# Minibinder design against a long-chain fatty acid–CoA ligase

The target was long-chain fatty acid–CoA ligase from a Clostridiaceae bacterium.

Target sequence: MIITGRKKNVIVAKNGKNVFPEEIEFLLQQQPLIAEVVVSGVEGRDGDVLIQAEIFPDREAVDEDPELKGLPLTDERVKTKVEEQVREINRKLVAYKAVRSVVLRDEEFPKTTARKIKRQY

Starting binder sequence: GLRNLTKEEIVDLAWDGYDYIKDYIDELEEEEGEETEEQRQEREYLIAIVDALFDIANYYYNLLNA

Here is the predicted structure of the unmutated complex.
Amino acid sequence: MIITGRKKNVIVAKNGKNVFPEEIEFLLQQQPLIAEVVVSGVEGRDGDVLIQAEIFPDREAVDEDPELKGLPLTDERVKTKVEEQVREINRKLVAYKAVRSVVLRDEEFPKTTARKIKRQY
Amino acid sequence: GLRNLTKEEIVDLAWDGYDYIKDYIDELEEEEGEETEEQRQEREYLIAIVDALFDIANYYYNLLNA
């Protein structure tokens, strides 16, 4: 068997421990408003690394919510409800793994030919 | 008199509080055995504070990066 490509994607938290985005993505993907998610480390203030979730919301779930129906997927009201679901997942994560930044997008993530979300390493 | 906090300082303080309280909650949840009703109520209250700190940090962070 030939192992193709390098699939390791790791964030080094401020305490020096490794955080694997796939663990967090797996939990987030179970939330009703989250259709697709990519978790990554981004630079915060003073060079700190923040864990960010870039989220493509679920159009059907958004439209089933009377407060959100018909809104653009990147509307601030959609973001507020998505952030509530992220906080629920954060309760299951130790503090250094917690998602601290949420960014919404209105398009699916680009995919590889194997239909996996395309990441840059 | 007291000085005003900058938006950046509010974000930093919110995340510092988040880290401290969340670490404490995680330690409580790692304890084996039965949680007393008083312990459960305290944990639930602390979770509410952690959630509020998340909201505060993100509100001001978004204002800085709008």

All structures and outcomes here came from computation, not from measurement in an assay.

## 1. K22V

In the starting binder, Lys22 on helix 1 hydrogen-bonded to the backbone of target Leu93 and rested against Ala95. The prediction was that K22V greatly weakened binding. The candidate could not be placed reliably on the target, probably because valine has neither lysine's reach nor its hydrogen-bonding amine. The starting design remained the current lead.

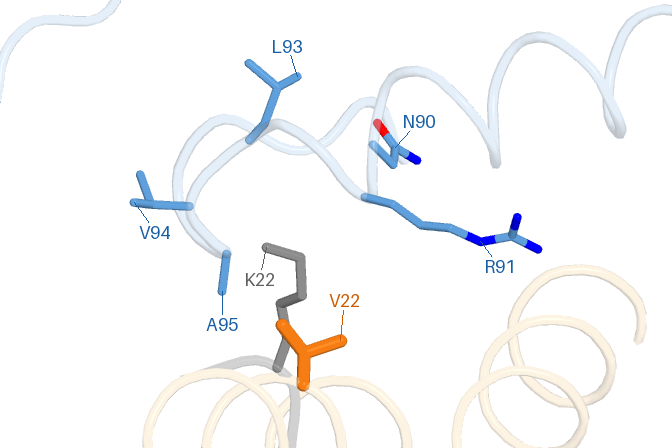
K22V near target Asn90, Arg91, Leu93, Val94 and Ala95, with the old side chain gray, the new one orange and target residues blue. Here and below, any dashes link polar atoms that lie close in one sampled model; a bond that most other predictions lack is treated as absent in the text.

## 2. W15F/D55S

Binder Trp15 lay against target Arg100, while Asp55 on binder helix 2 formed a salt bridge with target Arg87. Following W15F/D55S, predicted binding was sharply reduced. No dependable complex emerged. The smaller ring, the missing charge or both may have loosened the hold on these arginines.

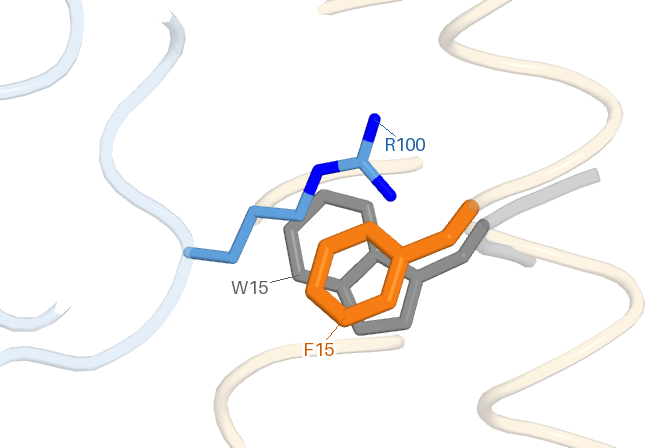
W15F beside target Arg100.

## 3. D26T/I47L

Binder Asp26 contacted target Val94 and hydrogen-bonded to the Ala95 backbone, and binder Ile47 leaned on target Arg91. The modelled interaction benefited greatly from D26T/I47L, and this candidate became the current lead.

Thr26 only grazed Val94, while Leu47 stayed against Arg91. Binder Lys22 gained hydrogen bonds to the backbone of target Asn90 and Arg91, and binder Asn62 gained one to target Glu83. Binder Asn58 lost its bond to the target's Arg100 backbone. The helices may have settled into a better position, though neither edit could be credited alone.

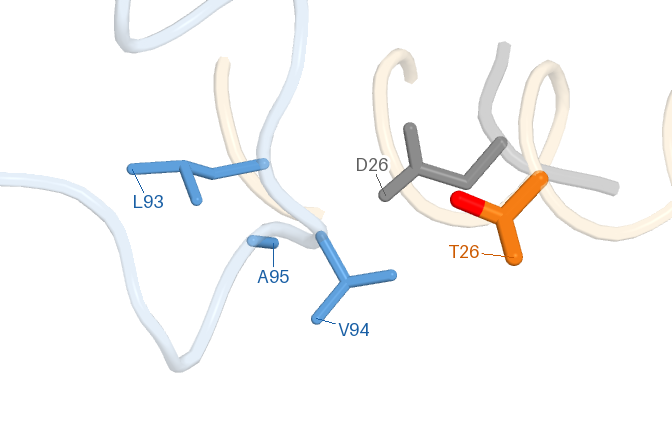
D26T with target Leu93, Val94 and Ala95.

## 4. F54M/D55G

Binder Phe54 lay across Glu83, Val86 and Arg87 on a target helix, and binder Asp55 paired with that same arginine. F54M/D55G was predicted to weaken binding severely. Met54 contacted target Arg87 and Asn90, while Gly55 hardly reached Arg87. Binder Tyr18 gained a hydrogen bond to the Asn90 backbone as binder Lys22 lost its own. Removing a broad ring and a salt bridge probably unsettled the fit, and glycine also tends to destabilize helices.

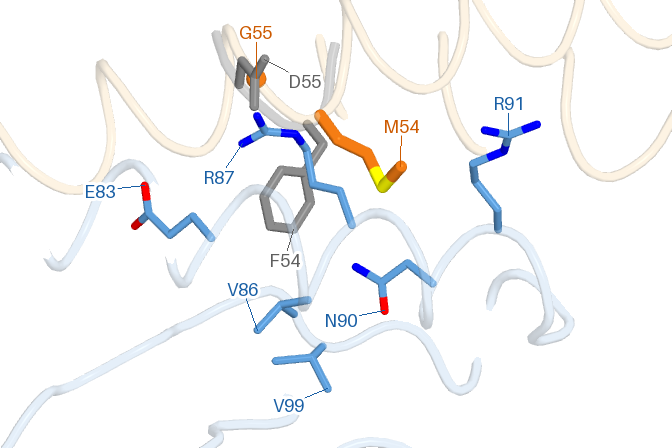
F54M/D55G among target Glu83, Val86, Arg87 and Asn90.

## 5. T26M/E44D

Binder Thr26 brushed target Val94, and binder Glu44 had no consistent partner. After T26M/E44D, computed binding fell steeply. Met26 still only brushed Val94 and Asp44 found no regular partner, so the contacts did not explain the loss.

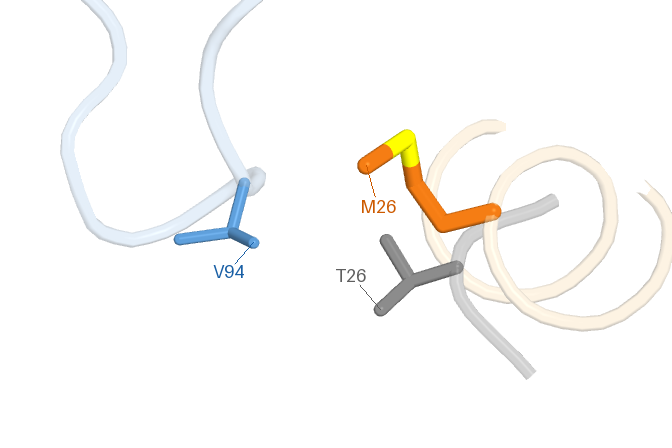
T26M beside target Val94.

## 6. L47I/D51N

Binder Leu47 rested on target Arg91, and binder Asp51 formed salt bridges with both Arg87 and Arg91. The predicted interaction with the L47I/D51N variant suffered badly, and its position on the target was uncertain. Asparagine lacks the charge that suited the two arginines, a plausible cause, but the return to isoleucine could also have contributed.

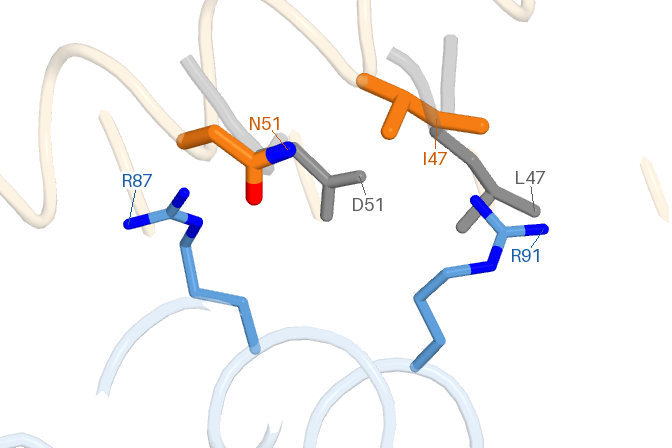
L47I/D51N facing target Arg87 and Arg91.

## 7. E44L/L47K

Binder Glu44 lacked a lasting contact, whereas binder Leu47 touched target Arg91. The prediction for E44L/L47K was much weaker binding. No reliable bound arrangement was found. Removing an acid and adding a lysine near the positively charged Arg91 may have created repulsion.

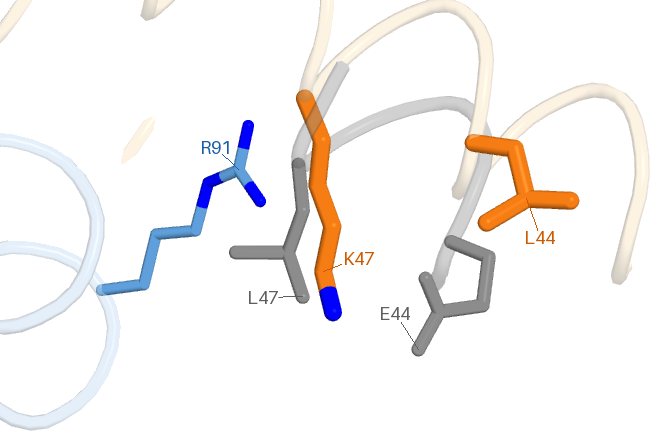
E44L/L47K near target Arg91.

## 8. Y18E/K22V

Binder Tyr18 sat against target Ala98, and binder Lys22 hydrogen-bonded to the backbone of target Asn90, Arg91 and Leu93. Following Y18E/K22V, modelled binding was greatly reduced, with no trustworthy placement of the binder. K22V alone had already been damaging in the starting design, so this candidate revealed little about Tyr18 itself.

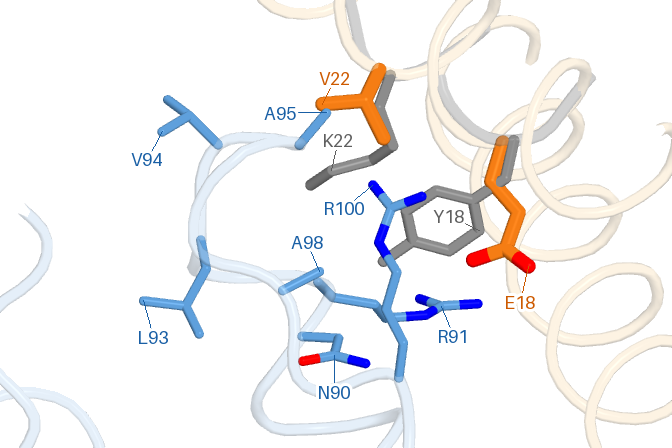
Y18E/K22V laid onto the earlier design's pose, near target Asn90, Arg91, Leu93, Ala95 and Ala98.

## 9. L47Y

Binder Leu47 lay along target Arg91. The computed interaction between the target and the L47Y variant suffered. Tyr47 still contacted Arg91, but binder Lys22 lost its bond to that residue's backbone, and binder Asn62 lost one to target Lys79. Binder Asp55 also came close to the like-charged target Glu83. The bulkier ring probably nudged the binder out of position.

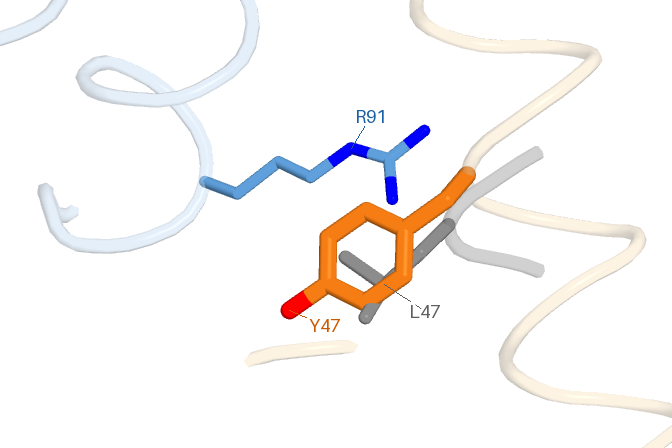
L47Y beside target Arg91.

## 10. D55E

Binder Asp55 nestled against target Arg87 in a salt bridge. D55E was expected to weaken binding. Glu55 made only glancing contact with Arg87, and binder Asp51 lost its bridge to that arginine too. Since the charge was unchanged, the extra methylene likely spoiled the geometry of the cluster.

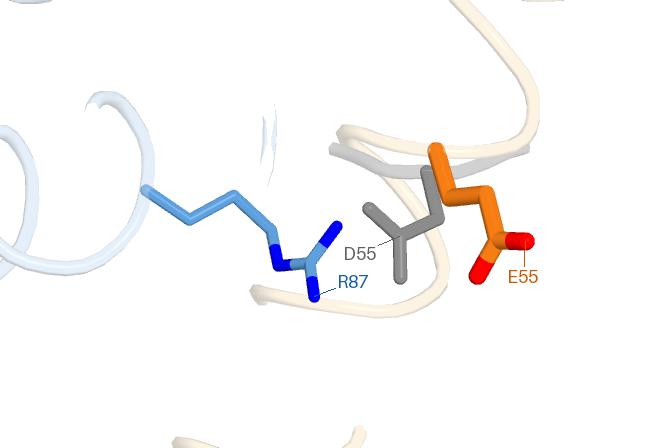
D55E beside target Arg87.

## 11. L64F/N65D

Leu64 and Asn65, near the binder's C-terminus, had no persistent contact with the target. With L64F/N65D, predicted binding was reduced. Phe64 reached target Arg45 and Asp65 stayed unengaged, while binder Asn62 lost its hydrogen bond to target Glu83. The new peripheral contact may not have made up for that loss.

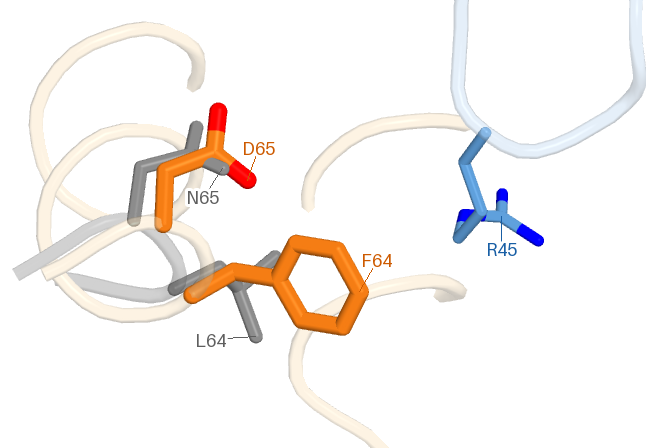
L64F/N65D with target Arg45.

## 12. W15Q/K22L

Binder Trp15 rested on target Arg100, and binder Lys22 held the backbone of target Asn90, Arg91 and Leu93. The modelled interaction suffered heavily with W15Q/K22L, and no well-defined complex resulted. Like valine, leucine cannot donate side-chain hydrogen bonds, which offered one explanation. Losing the tryptophan's flat surface offered another.

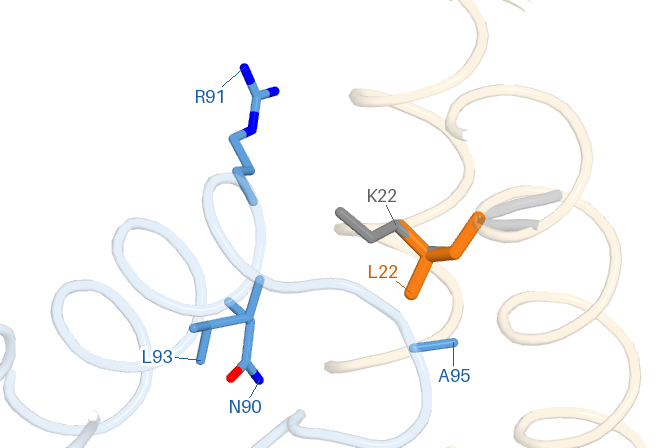
K22L laid onto the earlier design's pose, near target Asn90, Arg91, Leu93 and Ala95.

## 13. D19Y

Binder Asp19 formed a salt bridge with target Arg100. The prediction was that D19Y weakened binding by a wide margin. Tyr19 settled against target Ala95 instead. Contact with a small alanine was apparently a poor substitute for pairing with the loop's arginine.

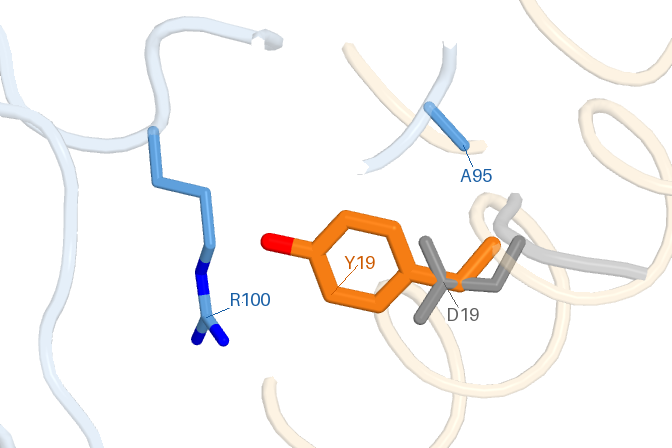
D19Y with target Ala95 and Arg100.

## 14. N58D/L64R

Binder Asn58 contacted target Glu83, and binder Leu64 had no regular partner. Following N58D/L64R, computed binding dropped sharply, and the binder's placement was unresolved. Asp58 would have put a negative charge beside Glu83, making repulsion a likely cause, although a contribution from Arg64 could not be excluded.

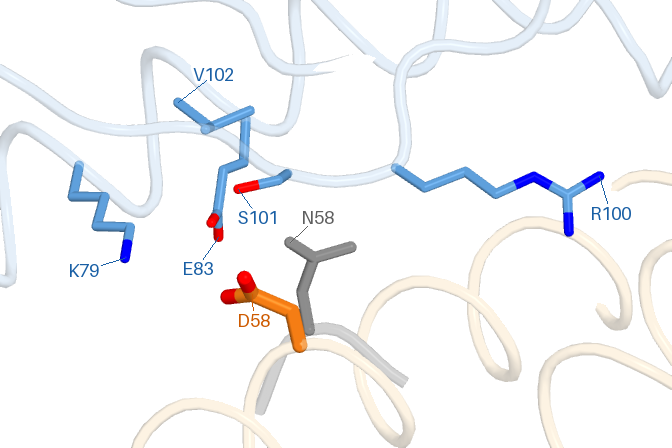
N58D among target Lys79, Glu83, Arg100, Ser101 and Val102.

## 15. E44K/N62S

Binder Glu44 made no stable contact, while binder Asn62 hydrogen-bonded to target Lys79 and Glu83. The predicted interaction with the E44K/N62S variant suffered. Neither new residue engaged the target consistently. Binder Phe54 lost contact with target Val86, and binder Asp55 approached the like-charged Glu83. Serine was probably too short to replace asparagine, though the charge reversal at position 44 may also have mattered.

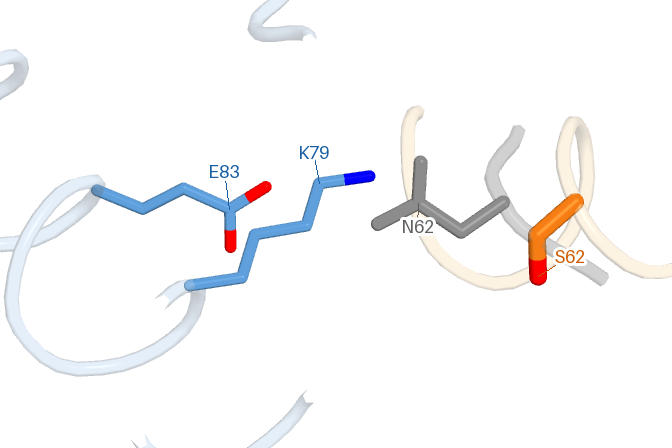
N62S near target Lys79 and Glu83.

## 16. D23N/E32I

Binder Asp23 skimmed target Ala95, and Glu32, in the binder's loop, had no lasting target contact. D23N/E32I was predicted to strengthen binding, and both edits joined the current lead. Asn23 still skimmed Ala95 and Ile32 remained unengaged. The pair removed two negative charges, but the contacts gave no explanation for the gain.

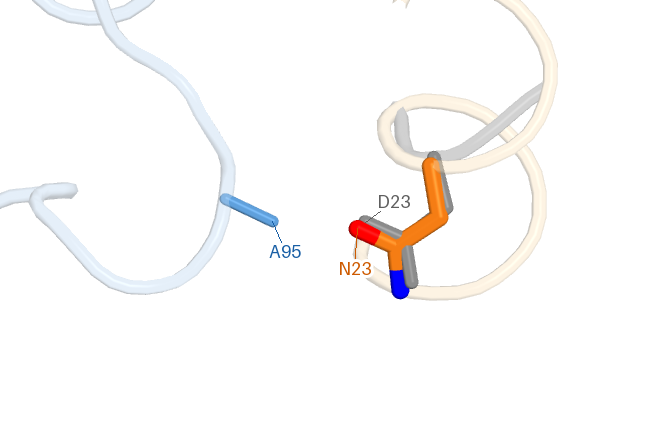
D23N beside target Ala95.

## 17. N23L/D55W

Binder Asn23 lightly touched target Ala95, and binder Asp55 held its salt bridge with target Arg87. After N23L/D55W, modelled binding was far weaker, and no credible complex formed. Tryptophan removed the charge and may have crowded Arg87. That fitted the other losses at position 55, although N23L was not examined separately.

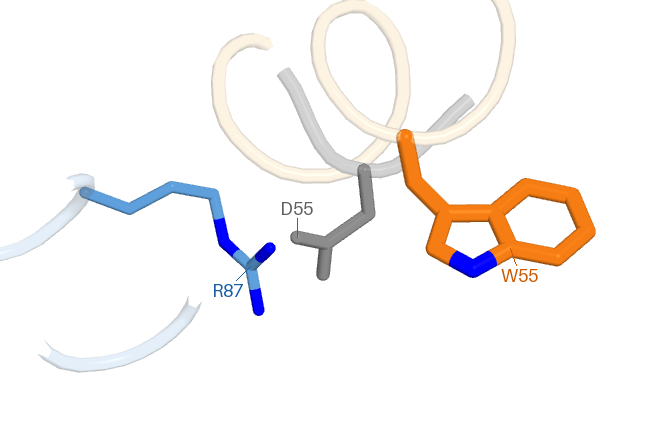
D55W beside target Arg87.

## 18. N58M

In the current lead, Asn58 made only faint contact with target Glu83 and Arg100. The computed interaction benefited from N58M, which was carried forward. Met58 fitted against target Glu83, Arg100, Ser101 and Val102, while binder Tyr61 gained packing and a hydrogen bond with Ser101. The longer, flexible, nonpolar side chain likely filled space between the target's helix and strand.

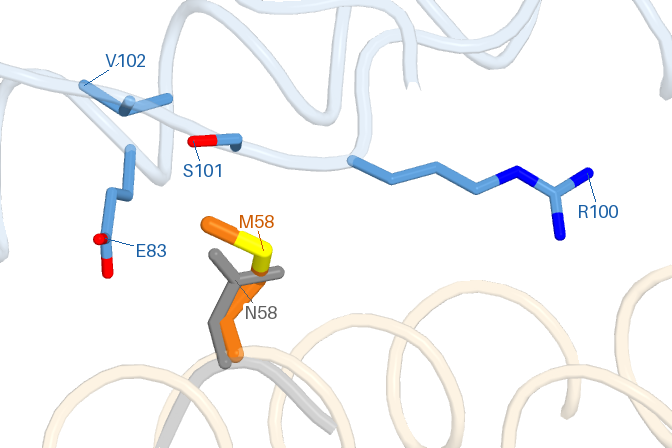
N58M among target Glu83, Arg100, Ser101 and Val102.

## 19. F54A

Binder Phe54 rested on target Glu83 and Arg87. F54A was expected to weaken binding greatly. Ala54 scarcely reached Arg87, and binder Met58 and Tyr61 lost, respectively, their packing and hydrogen bond with target Ser101. The ring seemed both to cover the target helix and to help position its neighbours.

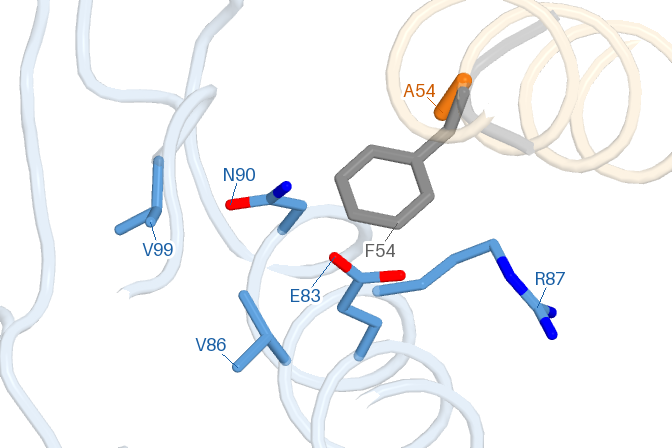
F54A among target Glu83, Val86, Arg87, Asn90 and Val99.

## The final design

The best design was candidate 18, which carried D23N/D26T/E32I/I47L/N58M. It was predicted to bind far better than the starting design, and its interface was modelled with confidence.

Final binder sequence: GLRNLTKEEIVDLAWDGYDYIKNYITELEEEIGEETEEQRQEREYLLAIVDALFDIAMYYYNLLNA

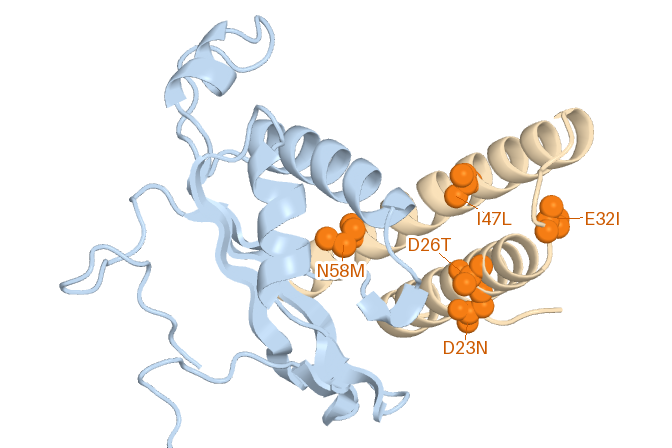
The whole final complex, with the target pale blue, the binder pale orange and side chains that differ from the start as orange spheres.

## What the target wanted from a binder

On binder helix 1, the predictions favored Lys22, whose long side chain donated hydrogen bonds to the backbone of target Asn90, Arg91 and Leu93, and acidic Asp19 opposite target Arg100. The binder's aromatic Trp15 and Tyr18 lay against target Arg100 and Ala98, though neither was edited alone.

On helix 2, they favored the short acids Asp51 and Asp55, which in the final design paired with target Arg91 and Arg87, respectively. Binder Glu44 also ended up bridging to Arg91. The preferred packing residues were a medium-sized aliphatic Leu47, an aromatic Phe54 and a flexible, nonpolar Met58. Farther along, binder Tyr61 supplied a hydrogen bond to target Ser101, and binder Asn62 bonded to target Lys79 and Glu83.

The predictions argued against hydrophobic replacements for binder Lys22, removing the acids at 19, 51 or 55, shrinking Phe54 and placing tyrosine at 47. Paired edits also suggested avoiding like charges beside target Arg91 or Glu83. Even lengthening binder Asp55 to glutamate reduced predicted binding, so side chains appeared to need a suitable reach as well as a complementary charge.